The target was a putative transcriptional regulator from the archaeal family Sulfolobaceae, represented by a sequence that may cover only one domain.

Target sequence: MRMNLERLRRGALRMLILDALSDRSMHAYEIMKSIEKKFGGVYKPSPGSLYPVLKSLIREGLIEVEMREDKKIYKLTEAGKAKWREAKSNVKSLFSSNTNYRKLISQLFDISLLLYGYREKTSDQILYERLNRVLEECRGNVEAILEESKQSKEE

Starting binder sequence: SSSERREKLAESVLGILAYQRGRITNTEEVAFYIFMALVLAEEEEDPLAKEFVREVVADALNQ

Backbone model:
Amino acid sequence: MRMNLERLRRGALRMLILDALSDRSMHAYEIMKSIEKKFGGVYKPSPGSLYPVLKSLIREGLIEVEMREDKKIYKLTEAGKAKWREAKSNVKSLFSSNTNYRKLISQLFDISLLLYGYREKTSDQILYERLNRVLEECRGNVEAILEESKQSKEE
Amino acid sequence: SSSERREKLAESVLGILAYQRGRITNTEEVAFYIFMALVLAEEEEDPLAKEFVREVVADALNQ
Repeated sequence: MRMNLERLRRGALRMLILDALSDRSMHAYEIMKSIEKKFGGVYKPSPGSLYPVLKSLIREGLIEVEMREDKKIYKLTEAGKAKWREAKSNVKSLFSSNTNYRKLISQLFDISLLLYGYREKTSDQILYERLNRVLEECRGNVEAILEESKQSKEE
Repeated sequence: SSSERREKLAESVLGILAYQRGRITNTEEVAFYIFMALVLAEEEEDPLAKEFVREVVADALNQ
């Protein structure tokens, strides 16, 4: 949905802007370039998406703007530094504390990365069908195991 | 540790993918996964992993 995408972009940009400014004060173009570099060049925020977030962060007192040589330069306030430090510390709590679950997810990441590295070869229909059959069988097997555990024959 | 970092990277990426499939609707949560995926990817030694993560995140933001 369009509204959800805009909220997502704003939320991600808030964190990316605060991270960029944690290194040093920057002009708006430097912030956009810093974010683009973090993406390896595959994404660059537009001025239209960036400036509303900068304005919001100023209103919240997390960043401030100064005039330097007739151009605006942005920097974290002390409140912004504290908020960002706290946010980074609290991010650890967003990850599952269940280490077995995280190990299972890591296996899926490894498979995803393997397929990504060979992604252009999957235009070969025979290779695609063979790989897809394996993945469908895997999903079915996982579903069956989880359904058995739902019947509570294990603790 | 590098093992724990890798596990958190994986969880972040799968969270983004779950959002794209409609299984997660909390945009603030997904924004955290996006940020963490990028931060954790910067410390990855495997350039293929960096590239993969950056493409996943960029796609999520360009939907």

The site was largely helical, with hydrophobic surfaces around target Leu8, Met15, Phe39, Phe95 and Phe109 and charged residues including Lys38, Arg102 and Asp110. A 63-residue minibinder engaged it through three helices. Each variant was made from the parent, meaning the best design at that point. All structures and effects described here were predicted computationally, and none was tested by experiment. Mutated positions always belong to the binder, and the residues they contact belong to the target.

## Variant 1

In Leu48Glu + Glu51Arg + Phe52Tyr, all three original residues had touched target Tyr116. Leu48 also met Leu113 and Gly117, Glu51 paired with Arg119, and Phe52 lay against Phe109, Ser112 and Leu113. The variant was predicted to bind more tightly and became the parent. Tyr52 kept the ring contacts and added a hydrogen bond to Ser112, which may have outweighed the lost salt bridge and the reduced packing at position 48.

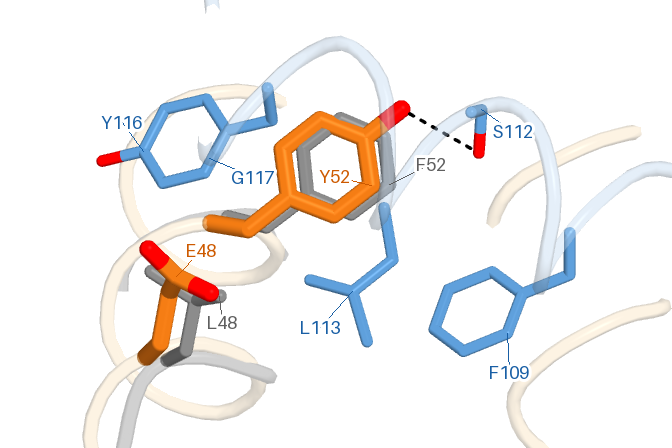
Phe52Tyr and Leu48Glu beside target Phe109, Ser112, Leu113 and Tyr116, with old side chains in gray, new ones in orange and target residues in blue. These views use one predicted model apiece and draw its polar contacts as dashes; the text follows the consensus of the predictions, so the two can differ.

## Variant 2

Glu7Trp + Ala10Phe + Arg54Leu altered a salt bridge to target Arg102, a small contact with Ile105, Ser106 and Phe109, and a hydrogen bond to the Lys38 backbone. On this prediction, binding would be far weaker. Both polar interactions disappeared. Phe10 reached Leu108 and Ser112, but binder Val13 and Leu14 lost contacts, suggesting that the ring displaced its neighbours.

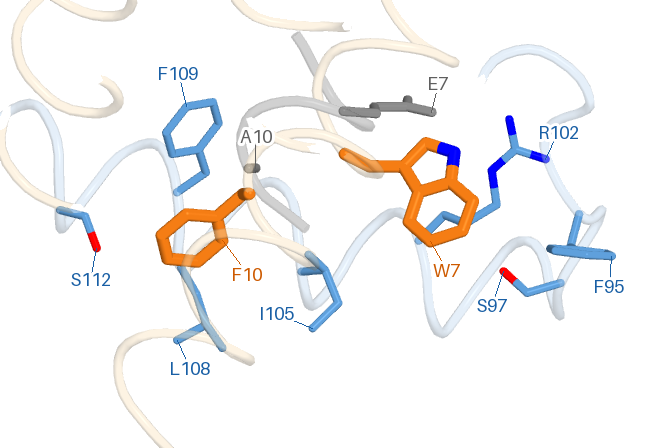
Ala10Phe and Glu7Trp with target Arg102, Ile105, Leu108 and Phe109.

## Variant 3

Phe32Gln + Met36Ala + Glu48Leu + Asn62Asp replaced two hydrophobic residues facing target Val91 and Phe95, a glutamate on Tyr116 and an asparagine on Tyr43. On evaluation, predicted binding was stronger than the parent's, and all four mutations were carried forward. The restored Leu48 regained Leu113 and Gly117, and Asp62 stayed on Tyr43. Gln32 touched only Leu94, Ala36 kept both partners, and binder Phe35 exchanged Trp84 for Ala87 and Lys88. Renewed packing at position 48 or a better seated second helix could explain the gain, which came despite the loss of the hydrogen bond from binder Tyr52.

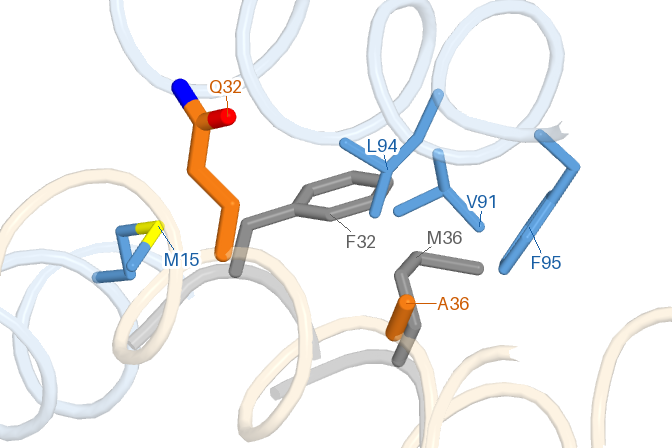
Phe32Gln and Met36Ala with target Met15, Val91, Leu94 and Phe95.

## Variant 4

Glu42Tyr + Val53Tyr + Val57Met changed the salt-bridge partner of target Lys38 and the valines on Phe109 and Phe39. According to the model, recognition was probably severely impaired. Tyr42 found no stable partner, while the larger residues at 53 and 57 merely kept the existing ones. The variant apparently gave up a charge pair for unproductive bulk.

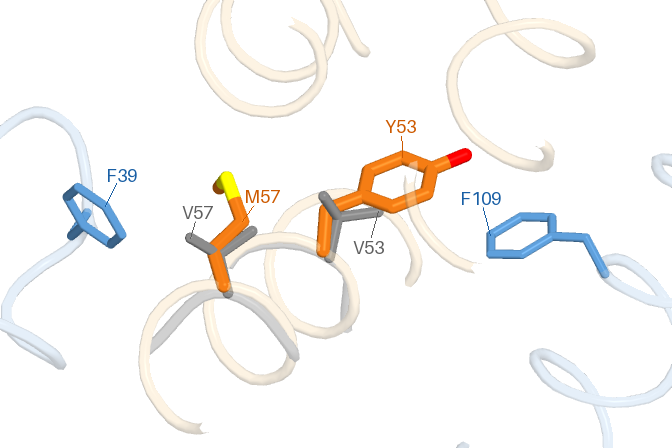
Val57Met and Val53Tyr with target Phe39 and Phe109.

## Variant 5

Val13Met + Tyr19Lys + Tyr52Leu affected two residues on target Phe109 and, at position 19, a ring on Leu8. These mutations rendered the binder far less potent in predicted binding. Met13 only grazed Phe109, Leu52 no longer reached it, and Lys19 made no lasting contact. Poorer coverage of two hydrophobic patches was the likely cause.

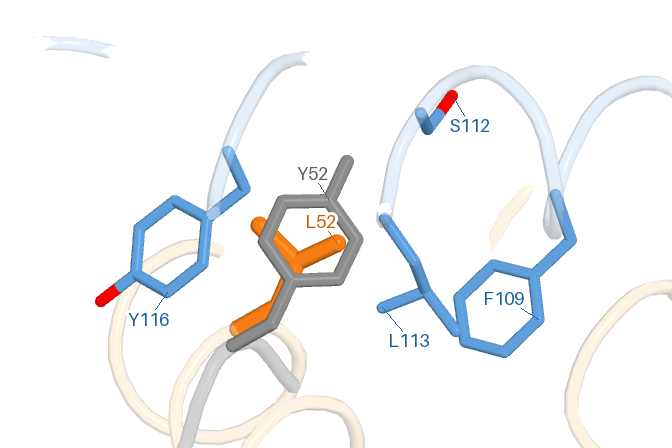
Tyr52Leu with target Phe109, Ser112, Leu113 and Tyr116.

## Variant 6

Leu9Met + Val30Gln + Asp62His replaced residues resting on target Phe109, Leu8 and Tyr43, respectively. The variant was expected to bind about as tightly as the parent, which was retained. Met9 and Gln30 made only marginal contact, while the His62 backbone hydrogen-bonded to Arg9. New packing by binder Tyr33, Ile34 and Phe35 may have offset the losses.

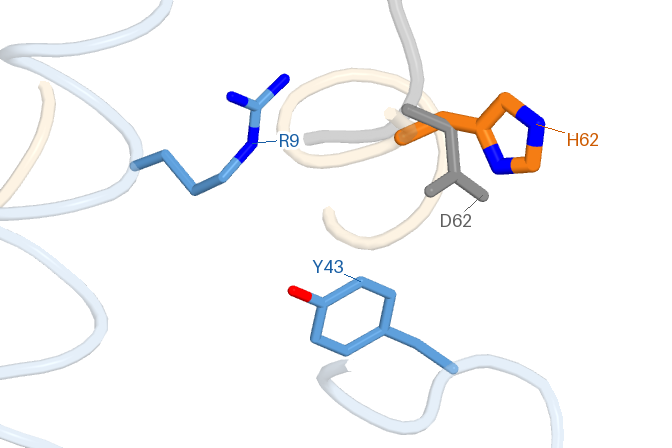
Asp62His with target Arg9 and Tyr43.

## Variant 7

Glu42His + Ala49Ile + Tyr52Val + Leu61Tyr involved the salt bridge to target Lys38, two residues on the helix bearing Leu113, and a leucine against Arg9, Phe39 and Tyr43. By this calculation, binding would be much weaker. Ile49 reached Phe109 and Tyr61 added a hydrogen bond to the Arg9 backbone. However, binder positions 9, 13 and 52 all lost Phe109, and the salt bridges to Lys38 and Asp110 broke, which probably outweighed those gains.

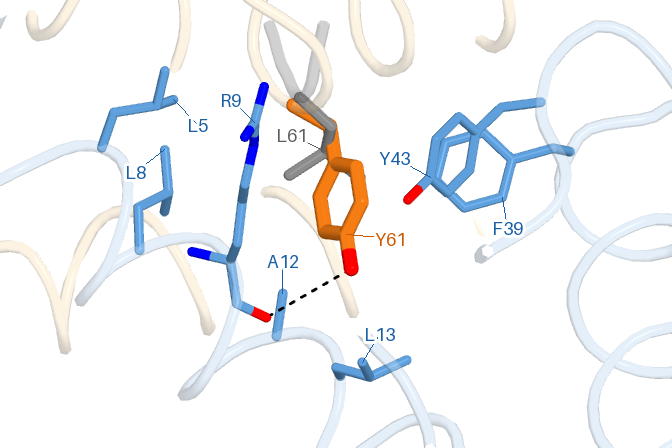
Leu61Tyr with target Arg9, Ala12, Phe39 and Tyr43.

## Variant 8

Glu11Ala + Phe35Met + Val53Met replaced a hydrogen-bond partner of the target Ser96 backbone, a ring among Met15, Asp19, Ala87, Lys88 and Val91, and a valine on Phe109. Computed binding fell far below the parent's. Ala11 kept only Phe95, Met35 touched just Met15 and Trp84, and Met53 had no persistent contact. A flexible methionine seemed a poor substitute for the broad ring, although any of the three losses could have contributed.

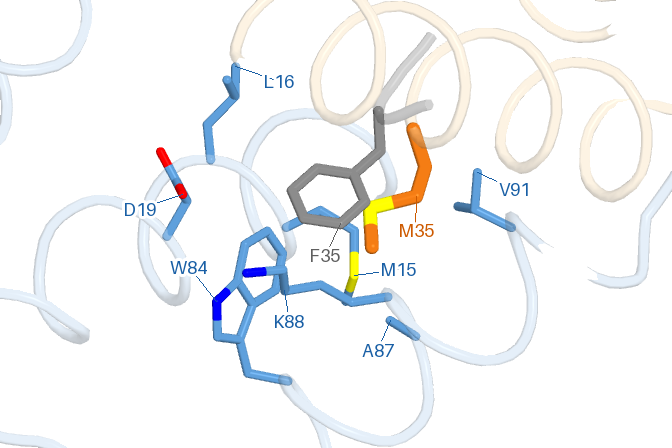
Phe35Met with target Met15, Trp84, Ala87 and Val91.

## Variant 9

In Tyr19Phe + Phe35Leu + Arg54Tyr, the original residues had contacted target Leu8, the pocket between Met15 and Val91, and the stretch from Lys38 to Gly40. The model indicated that recognition was probably impaired. Phe19 stayed on Leu8, but Leu35 lost Asp19 and Lys88 while gaining Trp84, and Tyr54 lacked arginine's hydrogen bond to the Lys38 backbone. The latter two mutations were thus the likelier causes.

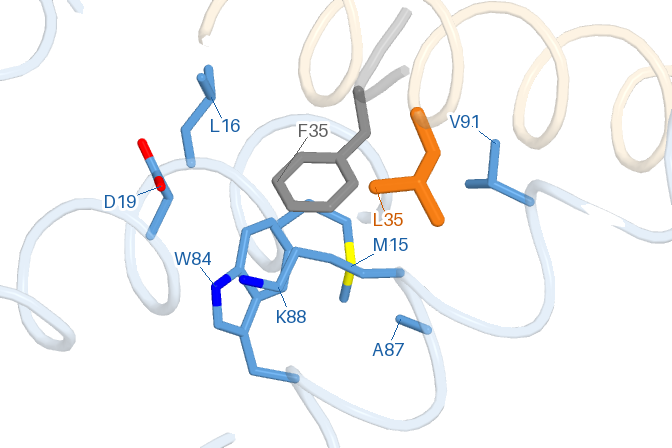
Phe35Leu with target Met15, Asp19, Trp84 and Lys88.

## Variant 10

Glu11His + Leu38Phe + Leu48Gln + Leu61Phe changed the glutamate bonded to target Ser96, two leucines on Phe39 and, at position 48, one on Leu113, Tyr116 and Gly117. The combination left the binder with much lower predicted affinity. His11 bonded to Tyr101 instead, Phe38 added Asp19, Gln48 lost Gly117, and Phe61 traded Phe39 for Ala12 and Leu13. The binder's first helix also shed contacts with Phe95 and Phe109, suggesting a wider disturbance of fit.

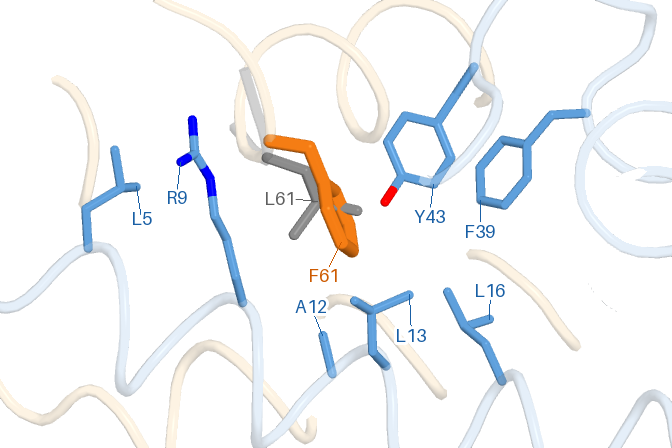
Leu61Phe with target Ala12, Leu13, Phe39 and Tyr43.

## Variant 11

Arg6Trp + Ala31Gln + Phe35Ile replaced the salt-bridge partner of target Asp110, an alanine against Gly11 and the ring in the Met15 pocket. The variant was predicted to bind more loosely. Trp6 hydrogen-bonded to Asp110 and Gln31 to the Arg7 backbone, but Ile35 touched Met15 alone. The new bonds presumably could not repay a lost charge pair and an underfilled pocket.

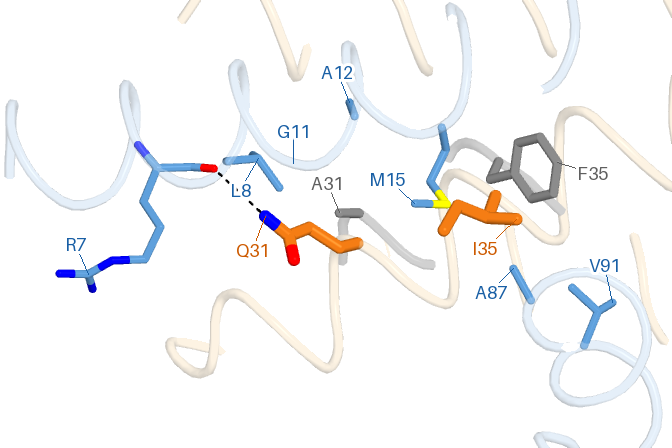
Phe35Ile and Ala31Gln with target Arg7, Leu8, Gly11 and Met15.

## Variant 12

Val13Leu + Phe35Ile + Leu38Phe + Ala58Leu altered one contact with target Phe109, one with the Met15 pocket and two with Phe39. On this prediction, binding would be greatly weakened. The binder could not be placed reliably on the target, so no specific contacts could explain the result.

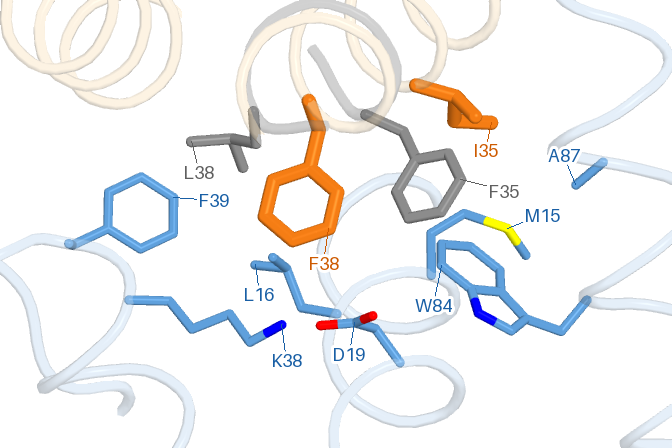
Phe35Ile and Leu38Phe with target Met15, Leu16, Lys38 and Phe39.

## Variant 13

Tyr19Ile + Tyr52Leu + Val57Ile exchanged residues on target Leu8, the surface from Phe109 to Tyr116, and Phe39. When evaluated, this binder had much weaker modelled affinity than the parent. Ile19 disengaged, Leu52 lost Ser112, and Ile57 remained on Phe39. As in variant 5, the replacements may have lacked the breadth of the two tyrosine rings, whose separate contributions remained unresolved.

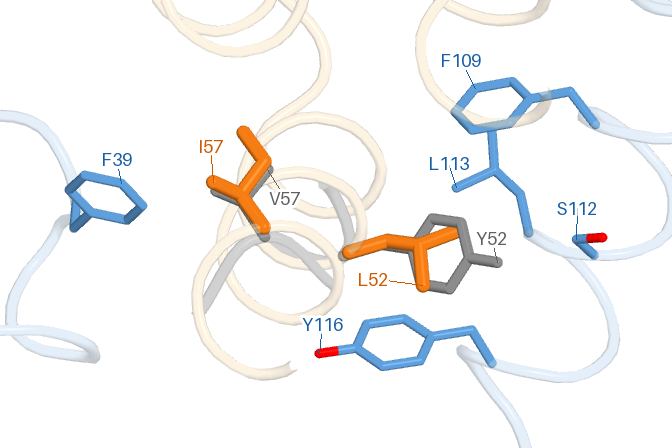
Tyr52Leu and Val57Ile with target Phe39, Phe109, Ser112 and Tyr116.

## Variant 14

Glu7Asp + Val13Ile + Glu42Gln + Glu55Trp changed a valine on target Phe109 and three glutamates bonded to Arg102, Lys38 and Tyr116. In the model, these mutations probably impaired recognition. The shorter Asp7 bonded to Ser106 instead of Arg102, Gln42 only brushed Lys38, and Trp55 met Tyr116 without a hydrogen bond. Since Ile13 kept its contact, the polar losses offered the simplest explanation.

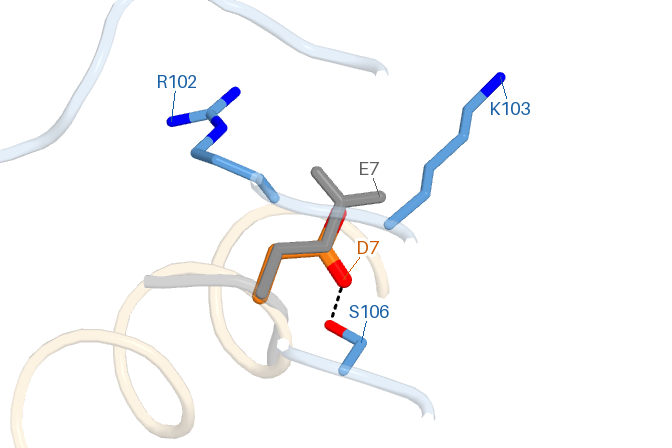
Glu7Asp with target Arg102, Lys103 and Ser106.

## Variant 15

In Glu7Asn + Thr27Gln + Ile34Trp, the glutamate had paired with target Arg102, the threonine had touched Asn4, Arg7 and Leu8, and the isoleucine had lain on Leu8. The mutations made the binder far less potent in computed binding. Asn7 turned to Ser106, Gln27 scarcely reached Asn4, and Trp34 added Ala12 as binder Ala31 lost Gly11. Crowding near Leu8 may have contributed, and a new salt bridge from binder Glu4 to Arg102 apparently did not compensate.

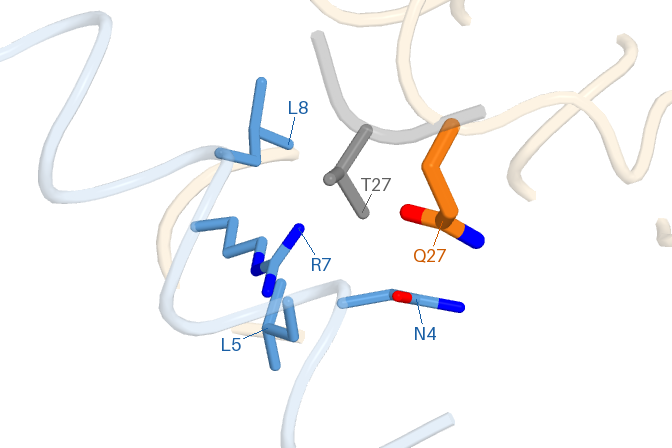
Thr27Gln with target Asn4, Leu5, Arg7 and Leu8.

## Variant 16

Arg6Glu + Arg51Val + Arg54Leu + Glu55Lys replaced the polar partners of target Asp110, Lys38 and Tyr116, along with Arg51, which lay near the like-charged Arg119. The variant was expected to bind much more loosely. Val51 relieved that repulsion and rested on Tyr116, but the other three positions lost their salt bridge or hydrogen bond. Placing a negative charge where arginine had paired with Asp110 was plausibly part of the cost.

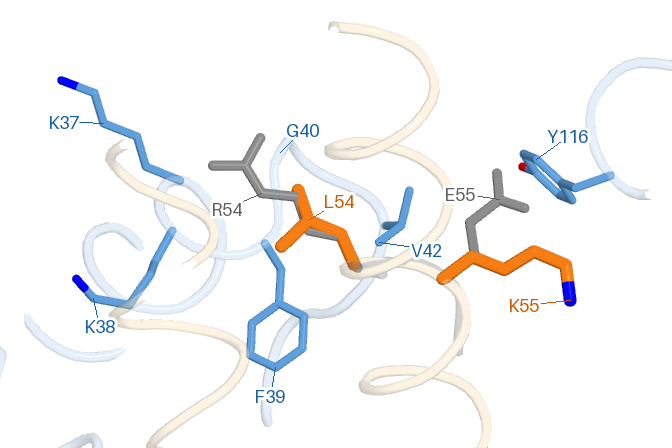
Arg54Leu and Glu55Lys with target Lys38, Phe39, Gly40 and Tyr116.

## Variant 17

Leu9Val + Asp46Pro + Glu55Arg affected a contact with target Phe109, a loop residue skimming Leu113 and a hydrogen bond to Tyr116. By this calculation, binding would be weaker. Val9 kept Phe109, Pro46 had no stable contact, and Arg55 moved to Val42. Losing the Tyr116 bond, together with the salt bridge from binder Glu42 to Lys38, could account for the decline.

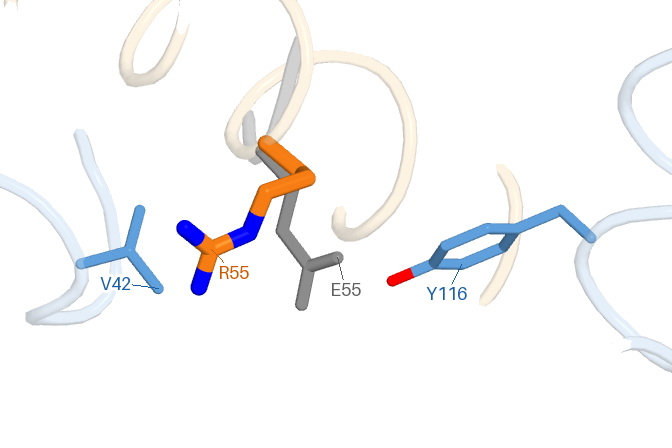
Glu55Arg with target Val42 and Tyr116.

## Variant 18

Glu7Leu + Phe35Met + Ala49Gln changed the residues facing target Arg102, the Met15 pocket and Leu113. Predicted binding was far weaker than the parent's. Leu7 touched Arg102 without a salt bridge, although binder Glu4 and Glu11 formed new ones, and Gln49 added Phe109. Met35 gained Leu16 and Trp84 but again lost Ala87, Lys88 and Val91, consistent with a need for the ring to span this pocket.

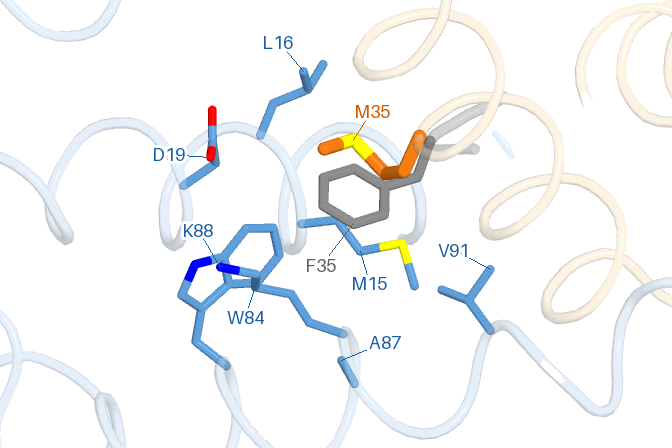
Phe35Met with target Met15, Leu16, Asp19 and Trp84.

## Variant 19

Lys8Arg + Gln32Glu + Asp62Asn made conservative exchanges against target Phe95, Leu94 and Tyr43. According to the model, recognition was probably about unchanged, and the parent was retained. Arg8 added Lys92 but approached the like-charged Arg102, Glu32 added Met15, and Asn62 left Tyr43 for glancing contacts with Leu5 and Arg9. Small gains and losses may have cancelled.

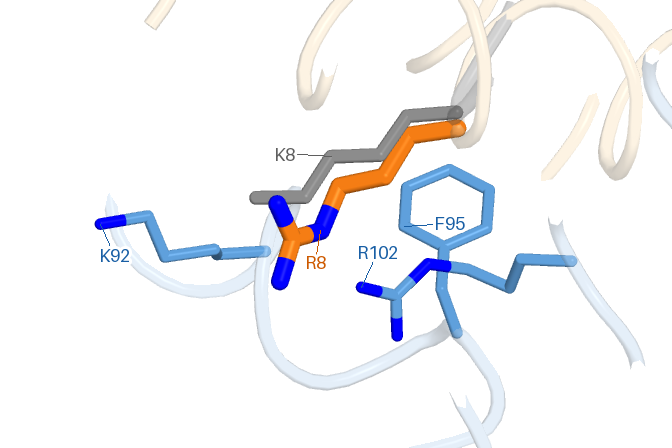
Lys8Arg with target Lys92, Phe95 and Arg102.

## The final design and the preferences of the site

The best design was variant 3, which was predicted to bind far more strongly than the starting binder, with a confidently modelled interface. Because Leu48 had been restored, its net mutations were Phe32Gln + Met36Ala + Glu51Arg + Phe52Tyr + Asn62Asp.

Final sequence: SSSERREKLAESVLGILAYQRGRITNTEEVAQYIFAALVLAEEEEDPLAKRYVREVVADALDQ

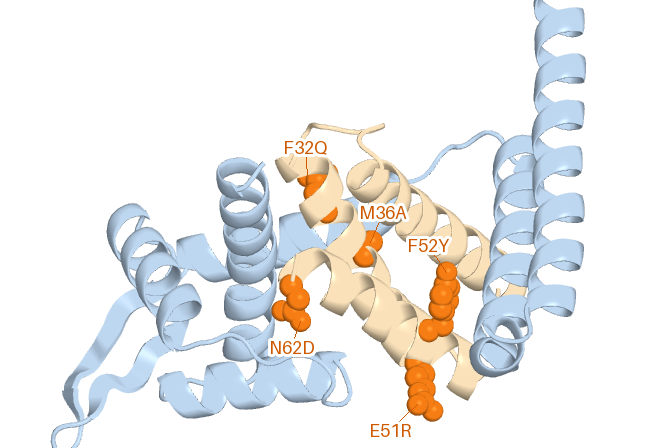
The final complex, with the target in pale blue, the binder in pale orange and side chains that differ from the start as orange spheres.

Since mutations always came in groups, preferences at single positions remain inferences. The predictions favored two aromatic anchors on the binder: Phe35 between target Met15 and Val91, and Tyr52 along the helix bearing target Phe109 and Tyr116. The Tyr52 ring seemed more important than its hydrogen bond, which was absent from the best design and present in many with weaker predicted binding. Around these anchors, the favored design covered target Phe109 with binder Leu9, Ala10, Val13 and Val53, and target Phe39 with binder Leu38, Val57, Ala58 and Leu61, all small or medium aliphatic residues. Binder Tyr19, Thr27 and Ile34 covered target Leu8, and binder Leu48 lay on target Leu113.

The predictions also favored keeping the salt bridges from binder Arg6, Glu7 and Glu42 to target Asp110, Arg102 and Lys38, and the hydrogen bonds from binder Arg54 and Glu55 to the target Lys38 backbone and Tyr116. Binder positions 8, 30, 32 and 62 appeared more tolerant, and alanine sufficed at 36. The changes to avoid, on these predictions, were replacing the aromatic anchors with aliphatic side chains, forcing large rings into the compact hydrophobic positions, and removing or reversing the charges of those five polar residues, even where the replacement made new contacts.